# Varying a minibinder against a universal stress protein

The target is the universal stress protein UspA-like protein from Halobacteria.

Target sequence: MHYLVAVDGSEPSDGALDHALMLSAALDASLTVAYAVEPNAVEPNADGDDSLYTEDPDDAEARGERIVADATGRAAENGVDAEAVLLYGDAVETITAYAAENGVDGIVVGHRGLSDRVEGMVGSVAKRLVANAAVPVTVVR

Starting binder sequence: SEEAKKAKEVAKILGLMEKSLKKLVKIVKNLLKNLAKAIAAGTEEGKKLAAKIIKMIKGSFRFNRKANTQRIKRIKKILQ

This is the structural model for those sequences.
């Protein structure tokens, strides 16, 4: 058994990691911690004529490195030797492709991510993973 | 057929690569416009901003390369 947990540093993603650690330990399954690097867009001002810069992609990558390092550190504290992977691009595209190519049996994800605008709703990444993944998806509240 | 399914998968990935290149062009065009403004200011603040924008242009190309390198690996696995 091989589980993948999608993390983004948010509280729901921390909950998803905790659930994935429990599953991995209980089932003696391998665990991959995945983060999709997507530089943040900066919106233009009200005029729109000075389209704002995207986030520096190196900063986006460094943030992802810290997030997966924190997640694997928490896994190690709980006796789980998890692998970490950085994926580059859209979270749903990259996570579903990685899962299909690397023998992932299940995907674990928080019900919301940092970029989701509506409190109390299942976020767009979780919905899209459920719709597009070829393996079971567990959405952790 | 199996070959037809593989061809469809590869075509989908190539489409994603094309979309990412179009997005890169849009980002770089915007950064170049703001670089021109920063240079035209003729100030030390403008020079610092110009250096930051140049770094971001380089990073945008690097990020696009990493994303498409992953997609090329997927294509290679499909064709094995």
């Amino acid at each position: 058994m091989h589980y993948l947990v999608a993390v983004d540093g948010s509280e729901p993603s921390d909950g998803a990691l905790d659930h994935a650690l429990m599953l991995s330990a209980a089932l003696d399954a391998s665990l991959t911690v995945a983060y999709a690097v997507e530089p943040n867009a900066v919106e233009p001002n009200a005029d729109g004529d000075d389209s704002l810069y995207t986030e520096d992609p190196d900063d986006a990558e460094a943030r992802g490195e810290r997030i997966v390092a924190d997640a694997t550190g928490r896994a190690a504290e709980n006796g789980v030797d998890a692998e970490a992977v950085l994926l580059y691009g859209d979270a749903v595209e990259t996570i579903t492709a990685y899962a299909a190519e690397n023998g992932v049996d299940g995907i674990v994800v928080g019900h919301r991510g940092l970029s989701d605008r509506v409190e109390g709703m299942v976020g767009s990444v979780a919905k899209r993973l459920v719709a597009n993944a070829a393996v079971p998806v567990t959405v952790v509240r | 057929s199996e070959e037809a399914k593989k061809a469809k998968e590869v075509a989908k990935i190539l489409g994603l690569m094309e979309k990412s290149l179009k997005k890169l062009v849009k980002i770089v065009k915007n950064l170049l416009k703001n670089l021109a403004k920063a240079i035209a200011a003729g100030t030390e603040e403008g020079k610092k901003l110009a250096a930051k924008i140049i770094k971001m242009i380089k990073g945008s190309f690097r990020f696009n390369r990493k994303a498409n390198t992953q997609r090329i690996k997927r294509i290679k696995k499909i064709l094995q």

All structures and binding effects described here are computed predictions, not measurements.

## Round 1: S60->Y

Does S60->Y, in the binder's second helix, affect binding?

Prediction: It seems to, and binding improves. Serine only grazes target P57, whereas tyrosine rests against target P39, T54 and P57 and hydrogen-bonds to the E55 backbone. These contacts may help, but the binder also shifts and its K26 gains a salt bridge to target E43, so the cause is uncertain. This variant becomes the parent sequence.

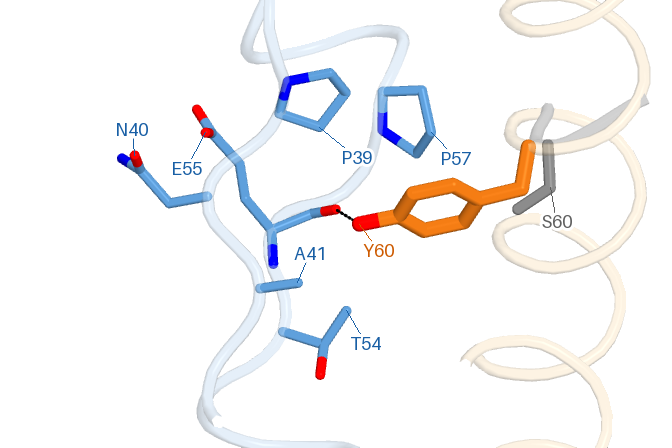
S60->Y, with the old side chain gray, the new one orange, and target residues including P39, T54, E55 and P57 blue. Throughout, dashed lines are the polar contacts of just the one model drawn; the text follows the consensus of the predictions, so the two can differ.

## Round 2: F63->S

Is the second-helix variant F63->S worse at binding than the parent sequence?

Prediction: Yes, far worse. Phenylalanine lies against target V37, E38, P39 and Y88, while serine only brushes the last two. A small polar side chain probably cannot cover this largely nonpolar patch. F63 stays.

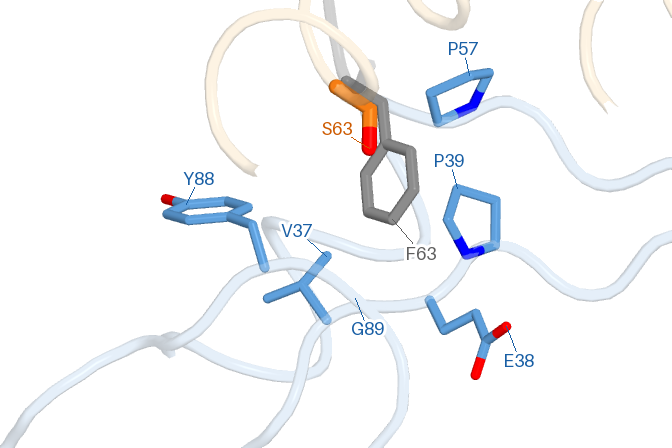
F63->S beside target V37, E38, P39 and Y88.

## Round 3: Y60->M

Is the effect of Y60->M on affinity enhancing, neutral or detrimental?

Prediction: Detrimental. Of tyrosine's target partners, methionine keeps only P57, and binder K26 loses its salt bridge to target E43. The flexible, nonpolar chain may suit this site less well. Y60 stays.

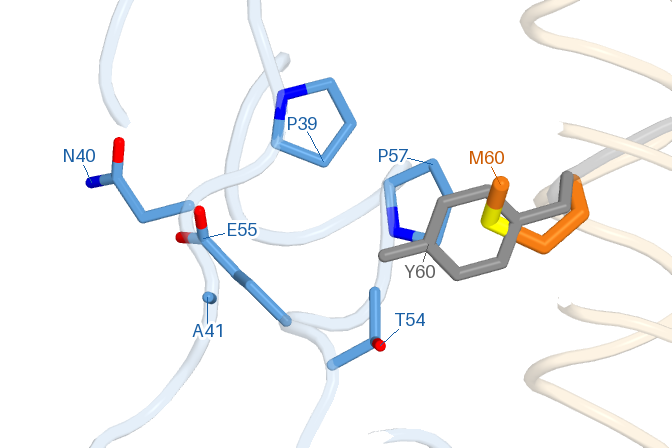
Y60->M near target P39, T54, E55 and P57.

## Round 4: G59->L

Is the interaction likely to be reinforced by G59->L in the second helix?

Prediction: No, it is likely undermined severely. Glycine sits just within reach of target P57. With leucine, the binder cannot be placed reliably, so there are no new contacts to inspect. There may be no room for a bulky side chain, and G59 is retained.

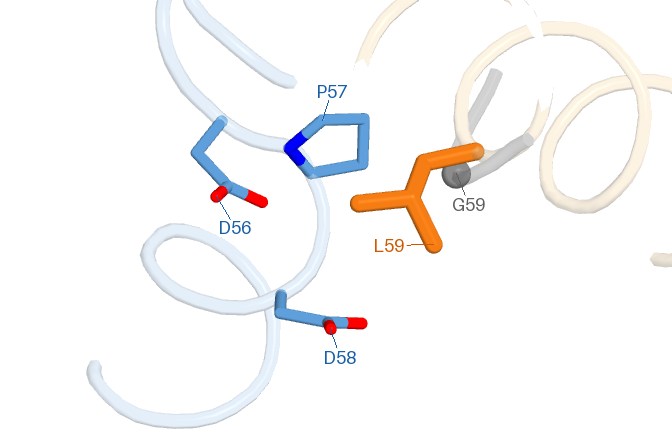
G59->L beside target D56, P57 and D58.

## Round 5: K52->E and Y60->F

Do the second-helix mutations K52->E and Y60->F affect binding?

Prediction: They seem to, and binding weakens. Phenylalanine preserves tyrosine's packing but lacks the hydroxyl to bond with the target's E55 backbone. Binder K26 and K55 each lose a salt bridge. Position 52 makes no lasting contact either way, though added negative charge may be unwelcome near this acidic target. Either mutation could be responsible, and neither is kept.

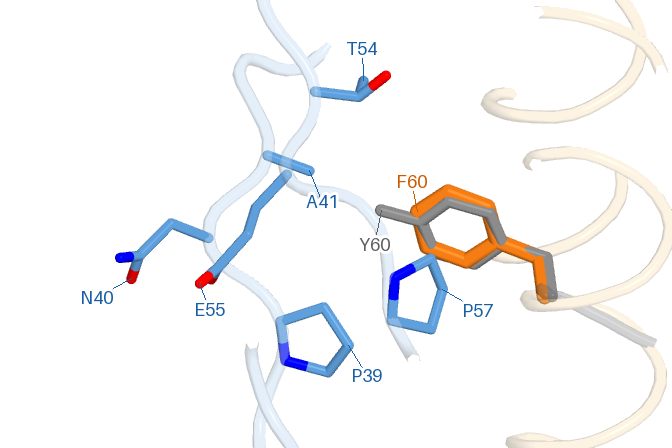
Y60->F near target P39, T54, E55 and P57.

## Round 6: L31->F

Is the first-helix variant L31->F worse at binding than the parent sequence?

Prediction: No, they are comparable. Leucine has no regular target partner, while the larger phenylalanine reaches target T54, and binder N34 gains a hydrogen bond to target S51. Extra contacts need not bring an advantage, and L31 stays.

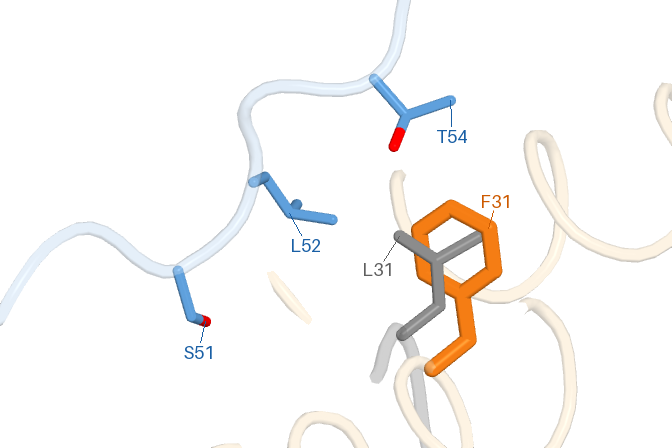
L31->F beside target S51, L52 and T54.

## Round 7: N34->Q and Y60->P

Are N34->Q and Y60->P together enhancing, neutral or detrimental to affinity?

Prediction: Strongly detrimental. First-helix position 34 trades glancing contact with target D49 and D50 for a brush with L52. Proline meets target Y53 in place of tyrosine's partners, the binder shifts, and its K55 loses salt bridges to target D56 and D58. Proline may distort the second helix, though its effect is not isolated. Both are dropped.

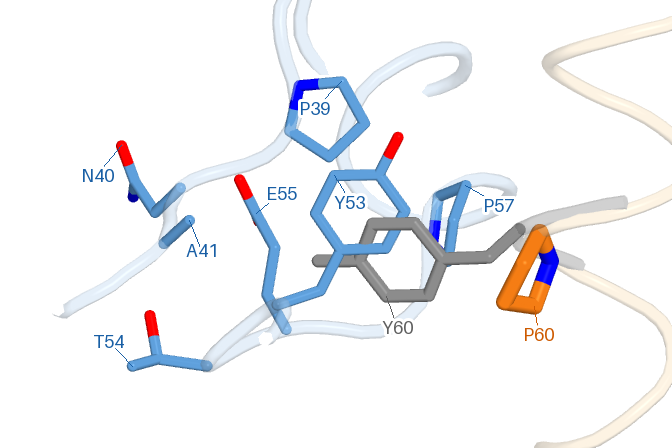
Y60->P near target P39, Y53, T54 and P57.

## Round 8: I13->T

Is the interaction likely to be reinforced by I13->T in the first helix?

Prediction: Yes, likely reinforced. Neither isoleucine nor the smaller, more polar threonine holds a target contact, so local contacts do not explain the gain. The effect may be indirect, as binder Q70 now meets target L87 and binder K77 meets target E101. T13 joins Y60 in the parent sequence.

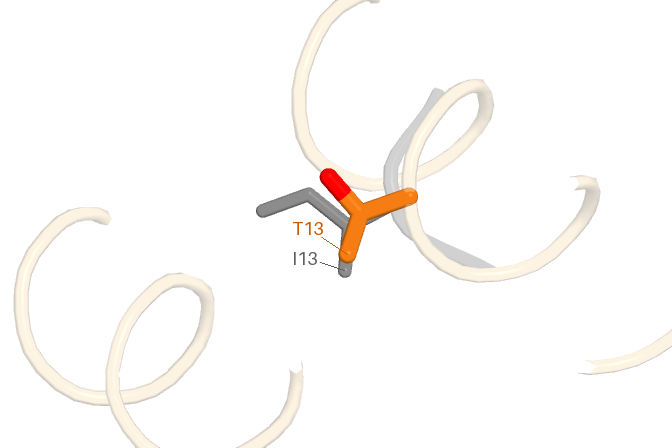
I13->T, with no target residue close enough to show.

## Round 9: M56->Y and F63->E

Do the second-helix mutations M56->Y and F63->E affect binding?

Prediction: They seem to, and binding weakens sharply. Tyrosine keeps methionine's contacts with target T54 and D56 and adds E55. Glutamate retains target Y88 but loses V37, E38 and P39, and brings negative charge close to target E61. Lost packing and repulsion are plausible causes, although M56->Y may contribute. Neither is kept.

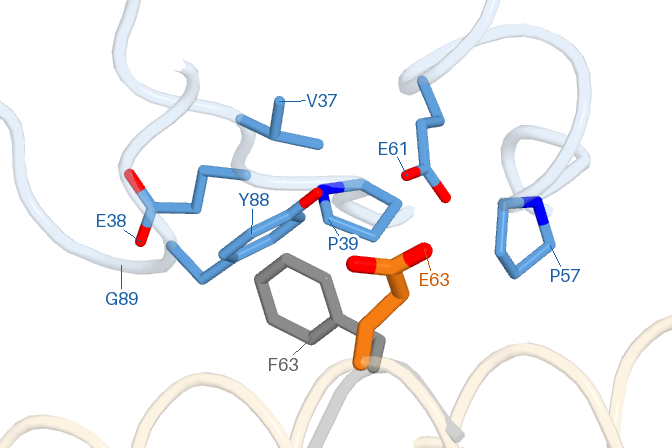
F63->E among target V37, P39, E61 and Y88.

## Round 10: R62->K

Is the second-helix variant R62->K worse at binding than the parent sequence?

Prediction: No, they are comparable. Both side chains form a salt bridge with target D58, suggesting that either positive group serves here. R62 stays.

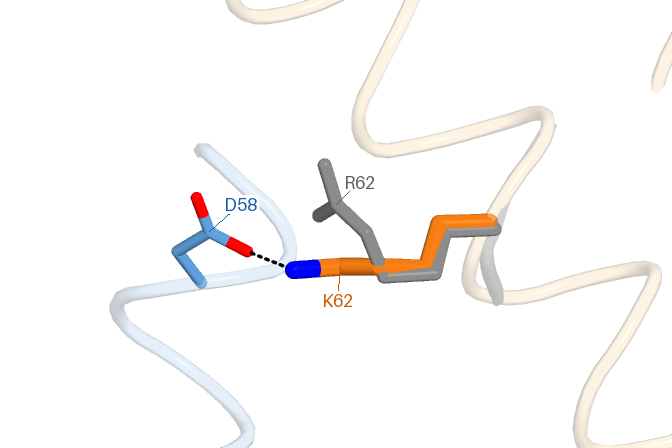
R62->K beside target D58.

## Round 11: G59->I and R71->Y

Is the second-helix pair G59->I and R71->Y enhancing, neutral or detrimental to affinity?

Prediction: Strongly detrimental. In the parent sequence, G59 skims target P57 and R71 pairs with target E93, but the variant has no dependable bound arrangement. Crowding at position 59 would fit round 4, though removing arginine's charge could also matter. Both are dropped.

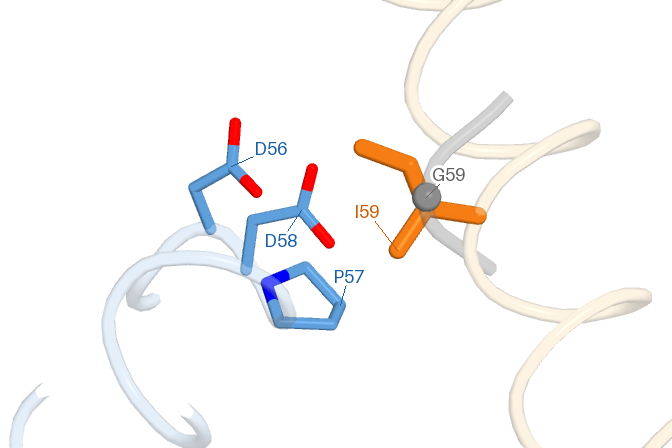
G59->I beside target D56, P57 and D58.

## Round 12: N34->S and F63->D

Is the interaction likely to be reinforced by N34->S with F63->D?

Prediction: No, likely undermined. Position 34, without a stable partner in the current parent sequence, now grazes target S51. Aspartate keeps only target Y88 from phenylalanine's patch, and binder Q70 loses its hydrogen bond to that residue's backbone. A new salt bridge from binder R62 to target E61 apparently cannot compensate. Neither mutation is kept.

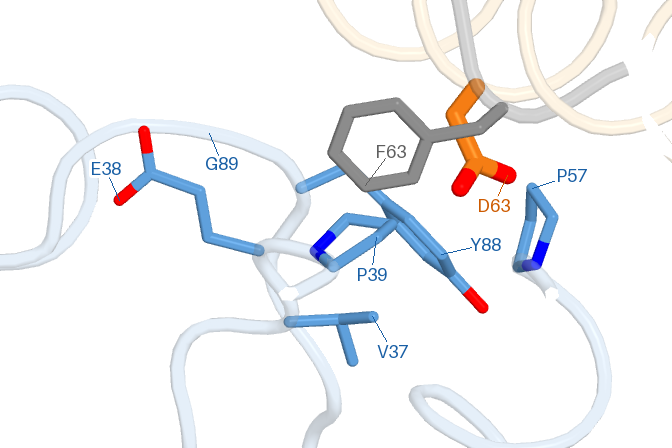
F63->D among target V37, E38, P39 and Y88.

## Round 13: Y60->N

Does Y60->N affect how the binder holds the target?

Prediction: It doesn't appear to. Asparagine keeps only target P57 and loses the backbone hydrogen bond, much as methionine does, so these contacts do not explain their different outcomes. New packing of binder K26 against target L52, and binder F63 against target P57, may compensate. Y60 stays.

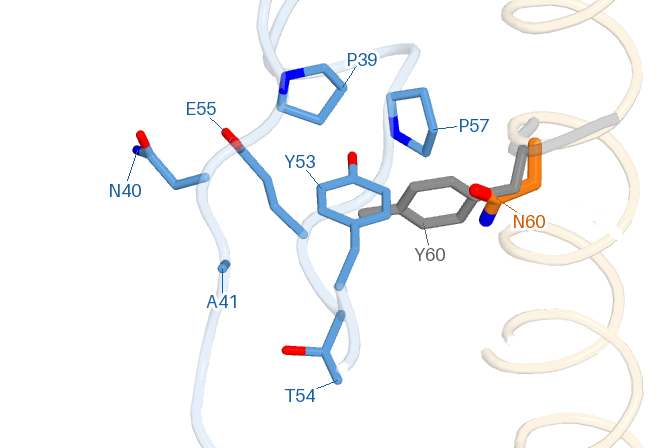
Y60->N near target P39, T54, E55 and P57.

## Round 14: Y60->I and K66->M

Is the second-helix variant with Y60->I and K66->M worse at binding than the parent sequence?

Prediction: Yes, far worse. Isoleucine only skims target T54 and P57, giving up tyrosine's packing and hydrogen bond. Methionine keeps lysine's contact with target Y88 but, being uncharged, loses the salt bridge to E61. Both losses may count, and the pair is dropped.

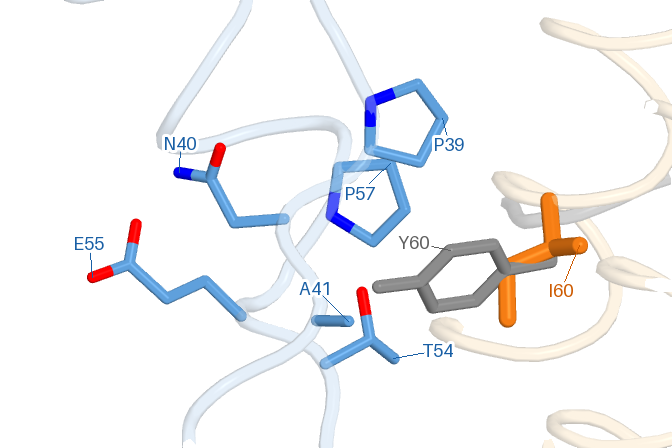
Y60->I near target P39, T54, E55 and P57.

## Round 15: T69->K and R74->H

Is the second-helix pair T69->K and R74->H enhancing, neutral or detrimental to affinity?

Prediction: Enhancing. Like arginine, histidine rests against target A97 and E101, but it exchanges salt bridges with E93 and E101 for a hydrogen bond to E101. Position 69 has no lasting partner before or after, although lysine's charge may suit the acidic target. The contacts do not readily explain the gain, and neither mutation can be credited alone. Both enter the parent sequence.

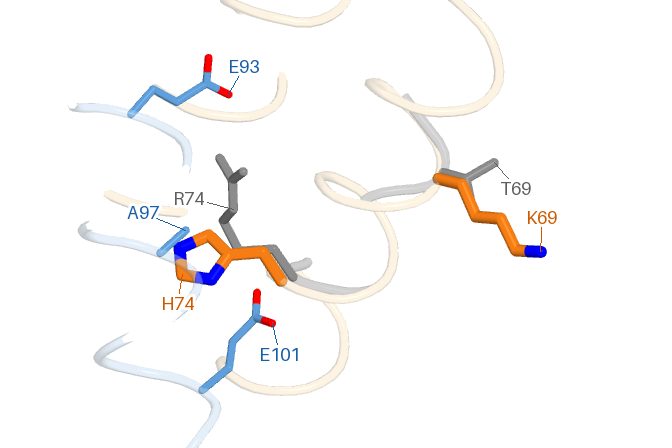
R74->H and T69->K with target E93, A97 and E101.

## Round 16: I27->T and K77->T

Is the interaction likely to be reinforced by I27->T with K77->T?

Prediction: No, likely left as is. In the first helix, threonine gives up isoleucine's contact with target A41. In the second, threonine leans on target E101 as lysine does. The smaller side chains seem tolerated together, but neither is carried forward.

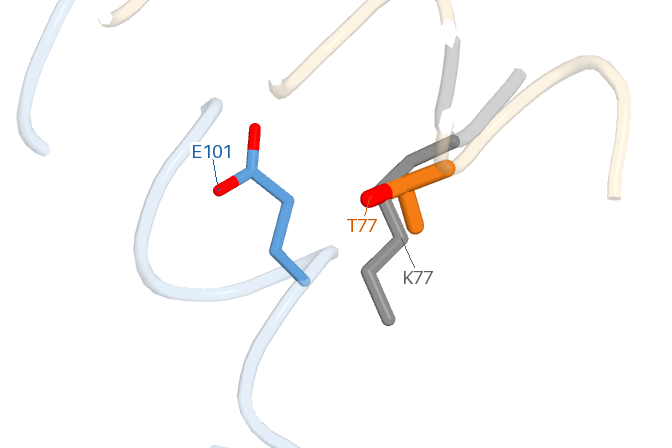
K77->T beside target E101.

## What the predictions favor

The best design carries I13->T, S60->Y, T69->K and R74->H, and is predicted to bind far better than the start, with a confidently modelled interface.

Final binder sequence: SEEAKKAKEVAKTLGLMEKSLKKLVKIVKNLLKNLAKAIAAGTEEGKKLAAKIIKMIKGYFRFNRKANKQRIKHIKKILQ

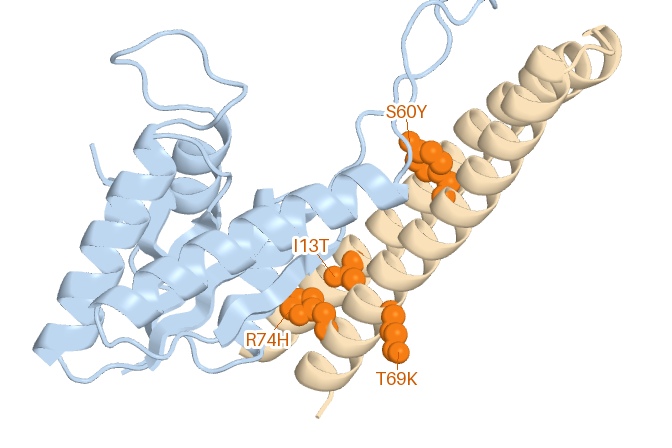
The final complex, with the target pale blue, the binder pale orange, and side chains that differ from the start as orange spheres.

The binder's second helix carries most of the interface. The predictions favor phenylalanine at 63, covering target V37, P39 and Y88, and glycine at 59, beside target P57. At 60 they favor tyrosine, though asparagine does comparably, so a ring is not essential there.

Around this center, binder K55, R62, K66 and R71 pair positive charges with target D56, D58, E61 and E93, and lysine also serves at 62. Binder T13 and the K69 and H74 pair are favored for less clear reasons.

The predictions argue against bulk at 59, serine at 63, and serine or methionine at 60. On evidence from paired mutations only, they also discourage acidic side chains at 63 and proline, isoleucine or phenylalanine at 60.